The surface this binder covers is formed mostly by two helices, rich in alanine and glycine, with charged residues and loops around their edges. It belongs to a MIP18 family-like domain-containing protein, and the binder is a nanobody, numbered sequentially along its chain rather than by an antibody scheme. All structures and outcomes here are computed predictions, plausible but untested by experiment.

The target sequence: MDVDSLPGLAGEIVAALKGITDPEIGGNIVDLGLIYDVTVDVGGRALVVMTTTSRGCPAAGFLQQAVQAAVEAVDGVNAAVVELTYIPHWTPDLIRSGVFPATVRH

The starting nanobody: QVQLVETGGGLVQAGGSLRLSCAASGNVFNILLMGWYRQAPGKQRELVAAINNKGKAAYADSVQGRFTISRDNAKNAVYLQMNSLTPEDTAVYFCNAVQRSEYDRGKYYNYWGQGTQVTVSS

At the outset, the binder's CDR3 lies along the target helix carrying Glu12, Ala15, Ala16 and Gly19. CDR2 follows the other, from Gln65 to Ala73, and CDR1 also reaches Ala73. Framework residues meet the target's Thr21 and Phe62. Each variant is made from the current lead and compared with it.

Asn110Val, in CDR3, is a probable impairment. Asn110 hydrogen-bonds to the backbone of the target's Gly19, and with valine the model finds no reliable placement for the binder. Losing that bond may contribute, as may valine's branched shape. The starting design remains the lead.

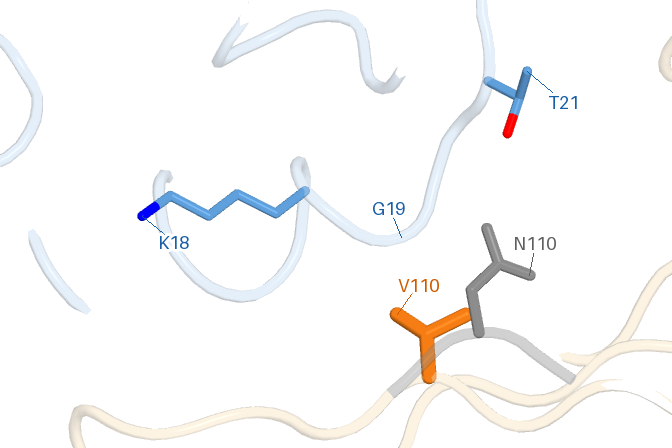
Asn110Val beside the target's Lys18, Gly19 and Thr21, with the old side chain gray, the new one orange and target residues blue. Dashes in these pictures mark polar contacts in a single prediction; the text counts only contacts that most of the models share.

Applied to this binder, Asn52Tyr + Asn53Tyr + Gly106Tyr is predicted to be detrimental. In CDR2, Asn52 hydrogen-bonds to the backbone of the target's Ala69 and rests against Ala69 and Ala73, while Asn53 grazes Ala73. Gly106, in CDR3, skims the target's Ala15. With three added rings the docking becomes uncertain, and no single substitution can be blamed.

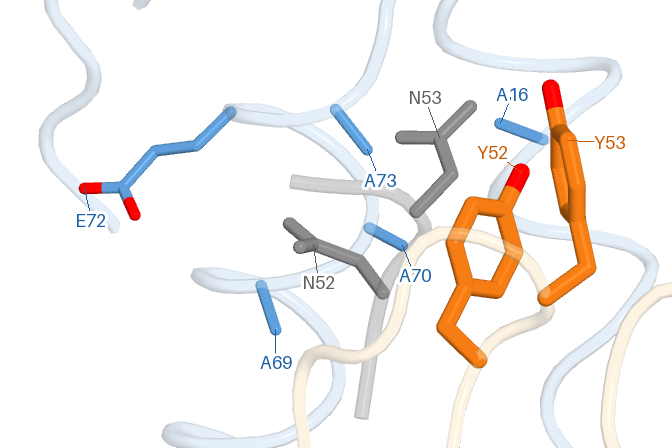
Asn52Tyr + Asn53Tyr near the target's Ala69, Glu72 and Ala73.

The Leu33Met variant looks, in the model, like a better binder than the current lead. This CDR1 leucine only brushes the target's Ile20, whereas methionine settles against Ala69 and Ala70. The binder's Ala58 also gains contact with the target's Phe62. A longer, flexible, unbranched side chain probably reaches the flat alanine surface more easily. Met33 is carried forward.

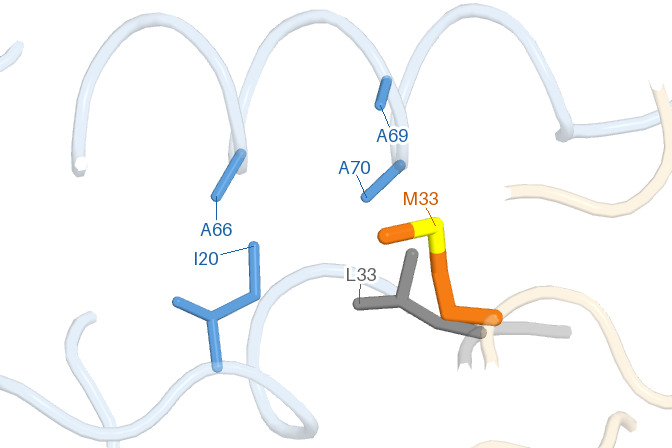
Leu33Met among the target's Ile20, Ala66, Ala69 and Ala70.

In this binder, Asn53Ile sharply reduces predicted binding. Asn53 has only a glancing contact with the target's Ala73, yet the isoleucine variant has no dependable binding mode. So light a contact does not explain the loss, though asparagine may be supporting the shape of the CDR2 turn.

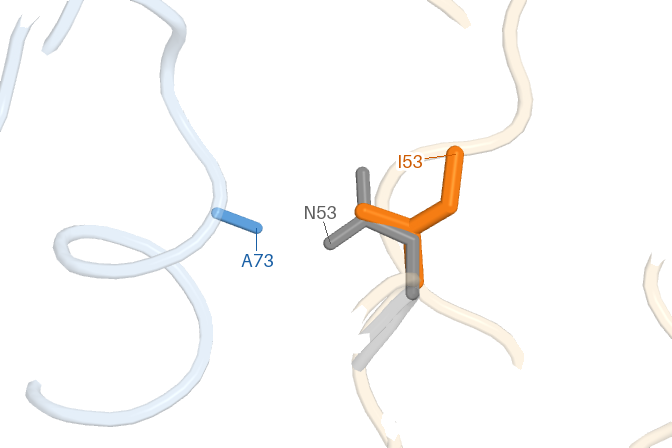
Asn53Ile next to the target's Ala73.

With Tyr108Phe, the binder is expected to hold the target far less tightly. This CDR3 tyrosine lies against the target's Ala15 and Ala16, and removing its hydroxyl leaves the complex poorly defined. No hydrogen bond from that hydroxyl to the target is evident, so the contacts leave the result unexplained.

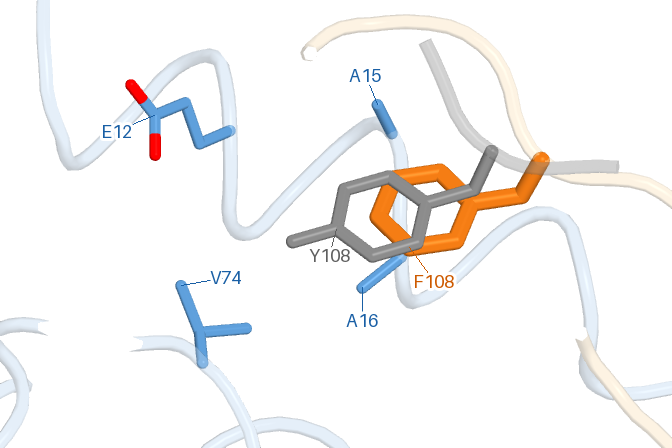
Tyr108Phe with the target's Glu12, Ala15, Ala16 and Val74.

Leu32Tyr is a probable impairment, and a large one. Leu32, in CDR1, makes nonpolar contact with the target's Ala73 and Val74. The tyrosine variant cannot be placed with confidence, which suggests that a rigid ring with a polar tip fits poorly where a compact aliphatic group sits.

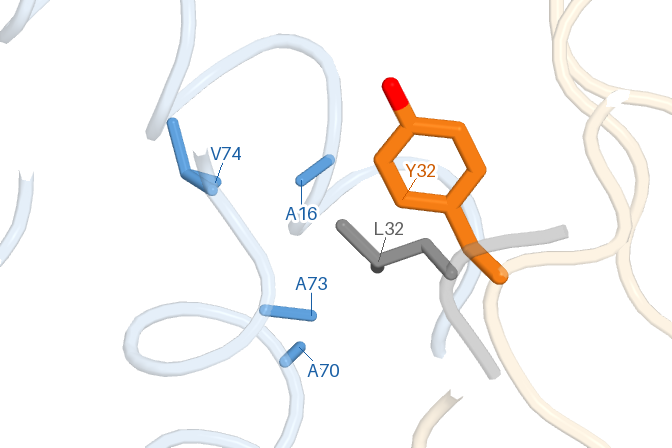
Leu32Tyr among the target's Ala16, Ala70, Ala73 and Val74.

Lys56Arg is predicted to be beneficial for binding. The CDR2 lysine leans on the target's Glu72 and forms a salt bridge with it. Arginine keeps both interactions and adds contact with Ala69, while the binder's Asn53 closes onto the target's Ala73. The broad guanidinium group plausibly covers more of the helix while preserving the charge pair. Arg56 joins the lead.

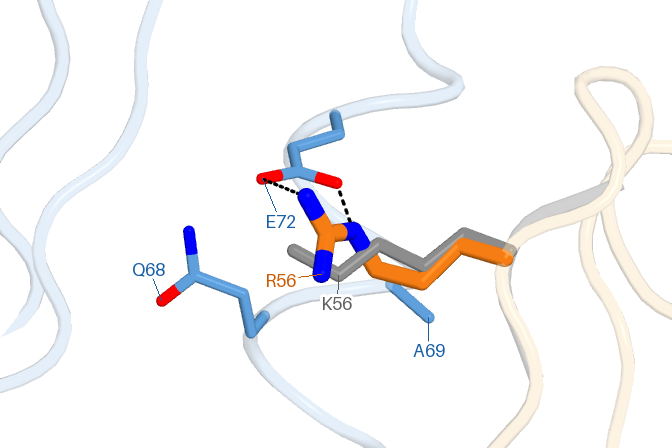
Lys56Arg beside the target's Gln68, Ala69 and Glu72.

The Ala58Arg variant looks like a far worse binder in the prediction. Ala58, in CDR2, sits close against the target's Phe62 and Gln65, and arginine leaves the binder without a settled position. There is probably too little room here for a long, charged side chain.

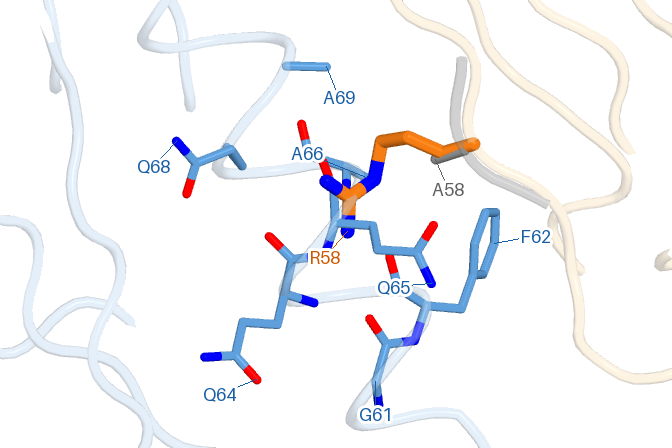
Ala58Arg laid onto the earlier design's pose, near the target's Phe62, Gln65, Ala66 and Ala69.

Lys54Met greatly reduces modelled binding. Lys54, also in CDR2, hydrogen-bonds to the backbone of the target's Glu72, near the end of the helix. Methionine has similar reach but no charge or side-chain donor, and no trustworthy complex emerges. Exposed carbonyls at a helix end welcome positive donors, which may be why lysine suits this spot.

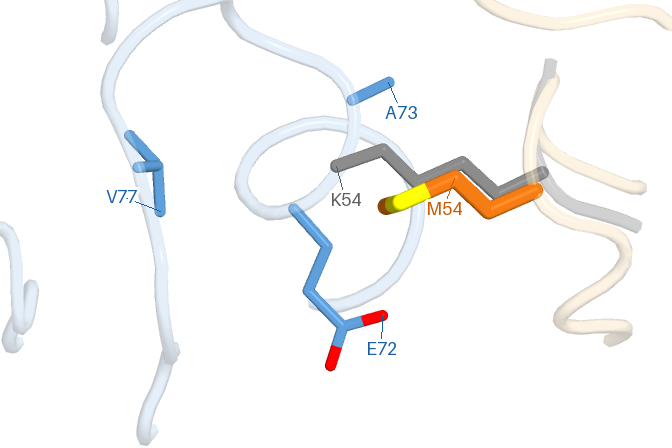
Lys54Met near the target's Glu72, Ala73 and Val77.

With Tyr59Phe + Lys107Gln + Tyr108Ala, the binder appears in the model to bind more tightly. Position 59, in CDR2, still just grazes the target's Phe62 and Gln65, and position 107, in CDR3, still grazes Ala15. Ala108 keeps the contact with the target's Ala15 but gives up Ala16, and the binder's Asn110 gains a hydrogen bond to the backbone of the target's Lys18. CDR3 may be seating itself differently, but the credit cannot be divided. All three are carried forward.

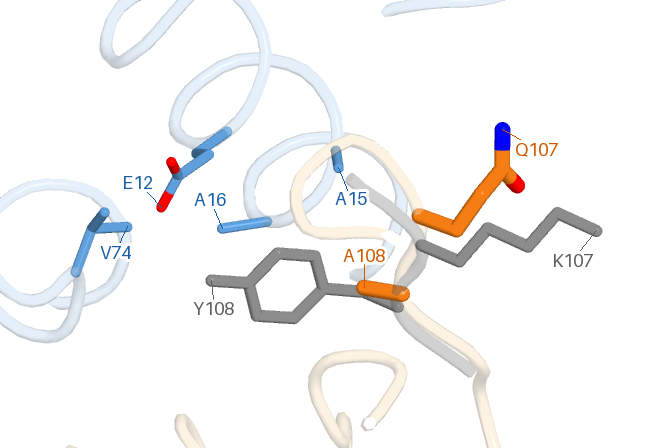
Lys107Gln + Tyr108Ala near the target's Glu12, Ala15, Ala16 and Val74.

Asn53His + Phe59Val + Arg105Tyr is a probable severe impairment. His53 still touches the target's Ala73 but lacks the hydrogen bond that Asn53 now makes to its backbone. Val59 remains as peripheral as phenylalanine. In CDR3, Tyr105 stays against the target's Glu12 but cannot keep arginine's salt bridge, and the binder's Arg100 pairs with Glu12 instead. The binder's Arg56 also loses its close packing with the target's Glu72. The lost polar interactions are plausible causes, though none is tested alone.

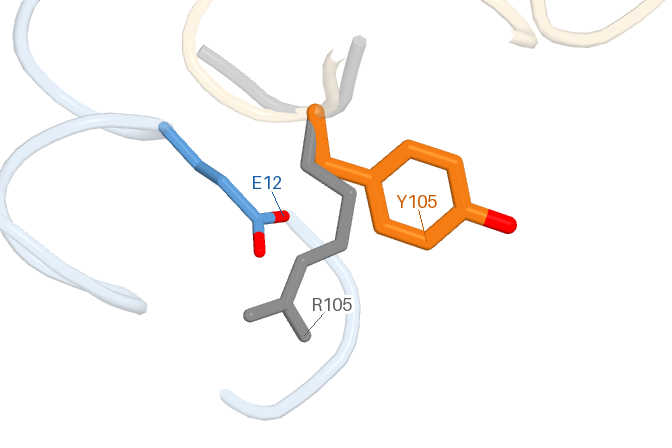
Arg105Tyr beside the target's Glu12.

Applied to the current lead, Val98Lys is predicted to be strongly detrimental. Val98, in CDR3, rests on the target's Gly19, where the lack of a side chain allows a close approach. With lysine the binding mode is unresolved, probably because a long, charged group is hard to accommodate in so close a fit.

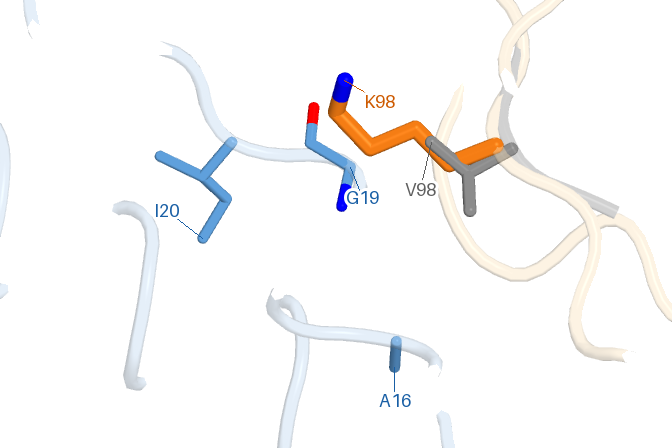
Val98Lys laid onto the earlier design's pose, by the target's Ala16, Gly19 and Ile20.

The Asn52Ile variant looks, by computation, like a much worse binder. Asn52 both fits against the target's Ala69 and Ala73 and hydrogen-bonds to the Ala69 backbone. Isoleucine is of similar size but cannot make that bond, and the model no longer places the binder reliably. Even an alanine-rich surface, it seems, can call for a polar partner.

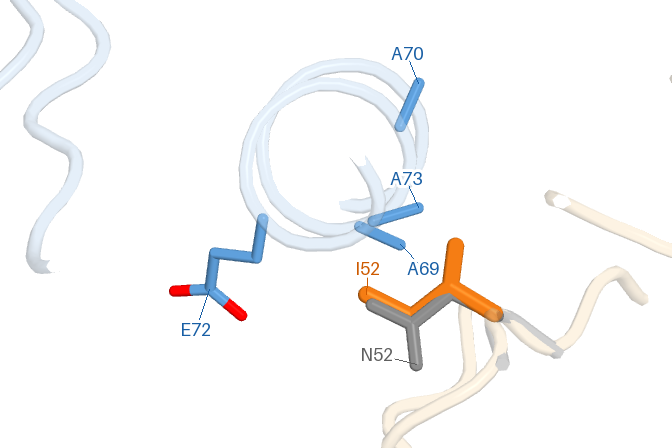
Asn52Ile laid onto the earlier design's pose, by the target's Ala69, Ala70, Glu72 and Ala73.

In this binder, Gly106Tyr boosts predicted binding. Glycine only skims the target's Gly11, Glu12 and Ala15. Tyrosine extends over Pro7, Gly8 and Gly11 and hydrogen-bonds to the Gly8 backbone. The binder's Arg100 gains a salt bridge with the target's Glu12 and Arg105 reaches Gly8, although Asn110 loses its bond to the target's Lys18. A flat ring probably suits this exposed proline and glycine patch, and Tyr106 is kept. Its earlier appearance in a losing combination shows how little a group result says about each member.

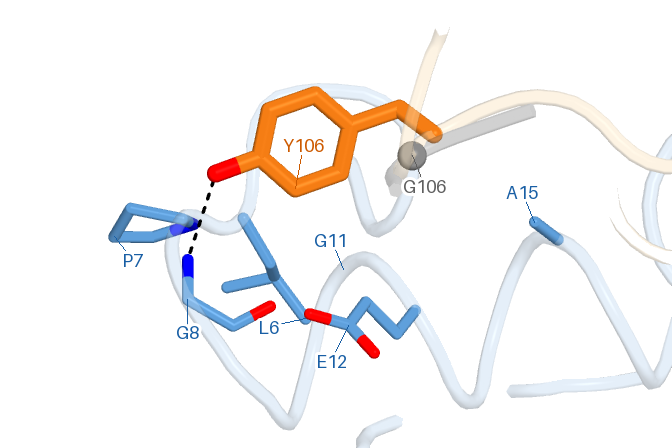
Gly106Tyr with the target's Pro7, Gly8, Gly11, Glu12 and Ala15.

With Ala108Tyr, the binder is expected to bind less tightly. The restored tyrosine touches the target's Ala16 as well as Ala15, but its neighbors rearrange. The binder's Leu32 trades the target's Ala16 for Val74, and Tyr106 gains contact with Glu12, while Arg100 loses its Glu12 salt bridge and Arg105 leaves Gly8. The ring seems to cost its neighbors more than it adds, so Ala108 stays.

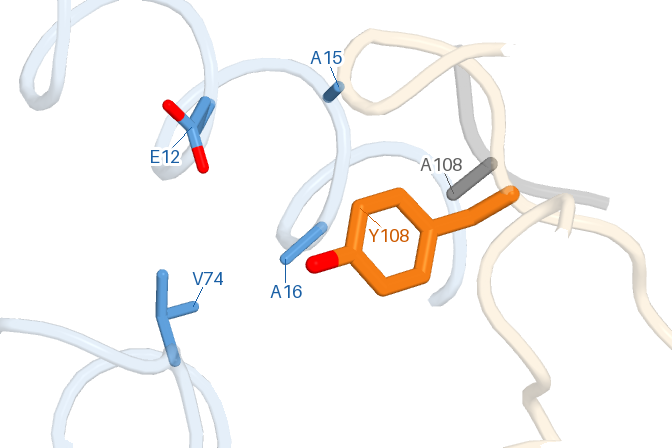
Ala108Tyr near the target's Glu12, Ala15, Ala16 and Val74.

Asn110Pro is a probable improvement. By now Asn110 simply rests on the target's Gly19, and proline does the same. The gains lie elsewhere: the binder's framework Gln44 and Leu47 meet the target's Glu24 and Pro23, respectively, and the Tyr106 backbone hydrogen-bonds to the target's Lys18, while Ala108 withdraws from Ala15. Proline may hold CDR3 in a favorable shape, which valine, tried in an earlier setting, might not do. A side-chain hydrogen bond here is evidently dispensable in this lead, and Pro110 is carried forward.

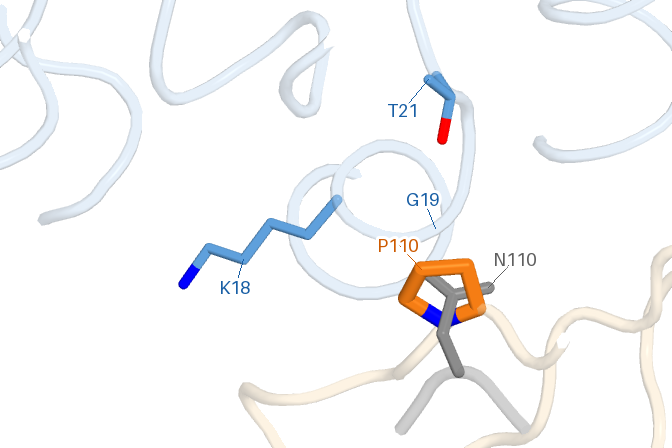
Asn110Pro beside the target's Lys18, Gly19 and Thr21.

Ala57Leu + Ala58Trp + Val98Gln is predicted to be highly detrimental. Ala57, in CDR2, hardly meets the target's Gln65, whereas Ala58 fits against Phe62 and Gln65, and Val98 against Gly19. Enlarging all three yields no convincing complex. Crowding would agree with the earlier results at 58 and 98, but the individual effects cannot be separated.

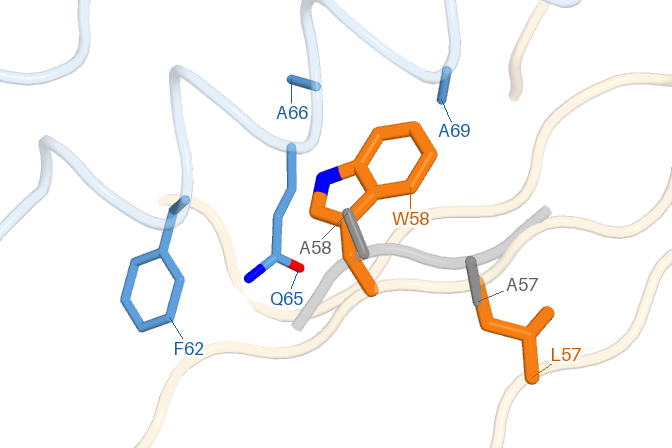
Ala57Leu + Ala58Trp near the target's Phe62, Gln65, Ala66 and Ala69.

Asn52Ile, tried on the present lead, again looks like a far worse binder in the model. Asn52 still hydrogen-bonds to the target's Ala69 backbone and lies against Ala69 and Ala73, and without it the docking is once more uncertain. The gains in CDR3 apparently cannot compensate.

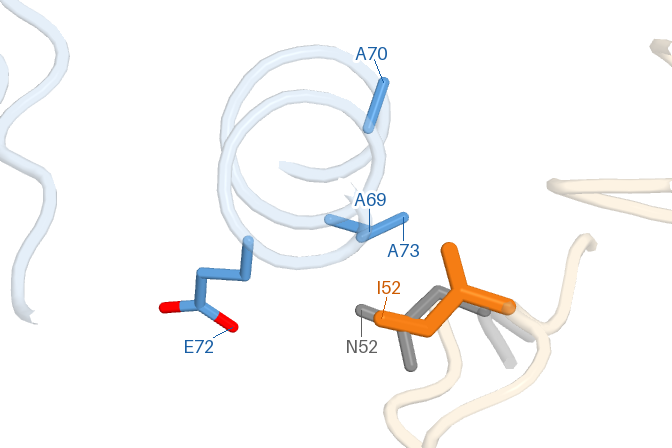
Asn52Ile among the target's Ala69, Ala70, Glu72 and Ala73.

Glu102Arg does not appreciably alter predicted binding. Neither side chain at this CDR3 position keeps a lasting contact with the target, which probably explains why reversing the charge matters so little. The lead keeps Glu102.

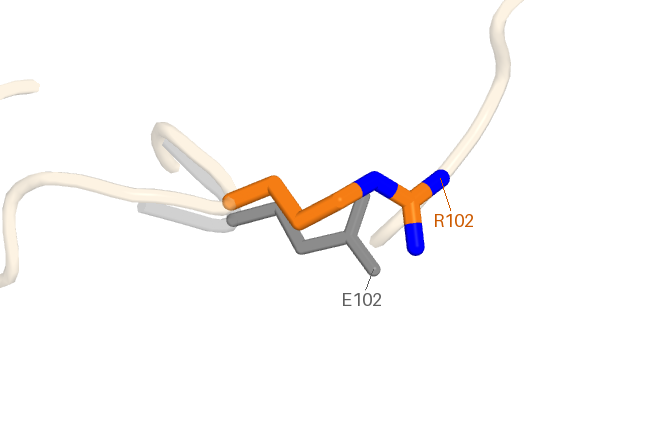
Glu102Arg, with no target residue close enough to be drawn.

The best design overall carries Leu33Met + Lys56Arg + Tyr59Phe + Gly106Tyr + Lys107Gln + Tyr108Ala + Asn110Pro. It is predicted to bind far better than the starting nanobody, with a confidently modelled interface.

Its sequence: QVQLVETGGGLVQAGGSLRLSCAASGNVFNILMMGWYRQAPGKQRELVAAINNKGRAAFADSVQGRFTISRDNAKNAVYLQMNSLTPEDTAVYFCNAVQRSEYDRYQAYPYWGQGTQVTVSS

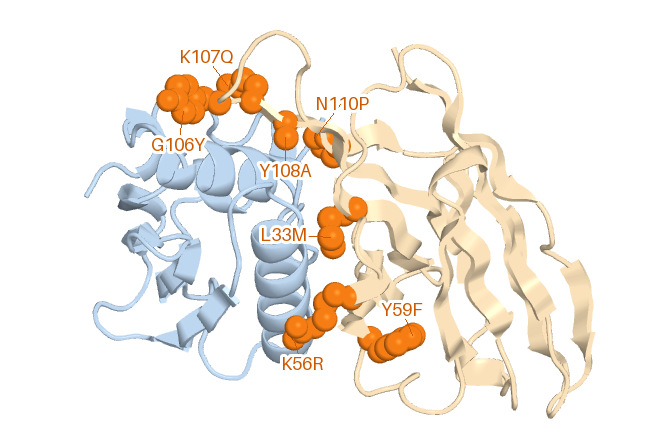
The whole final complex, with the target pale blue, the binder pale orange and side chains that differ from the start as orange spheres.

Along the target helix from Phe62 to Ala73, the predictions favor a close nonpolar fit secured by hydrogen bonds to the backbone. The binder's Leu32 and Met33 cover the alanines, and a small Ala58 fits against the target's Phe62 and Gln65. The binder's Asn52, Asn53 and Lys54 bond to the backbone of the target's Ala69, Ala73 and Glu72, respectively, while Arg56 pairs with the Glu72 side chain. Framework residues Tyr37, Gln44, Leu47 and Trp112 extend the interface over the target's loop from Thr21 to Glu24.

Along the other helix, the predictions favor the binder's compact Val98 and Pro110 over the target's Gly19, Tyr106 across the target's Pro7, Gly8 and Gly11, and alanine rather than tyrosine at binder position 108. The binder's Arg105 supplies a positive partner for the target's Glu12. They disfavor nonpolar replacements at binder positions 52, 53 and 54, an aromatic ring at 32, and long, charged side chains at 58 and 98. In the model, added bulk pays where it reaches uncovered surface, and is best avoided where the fit is already close.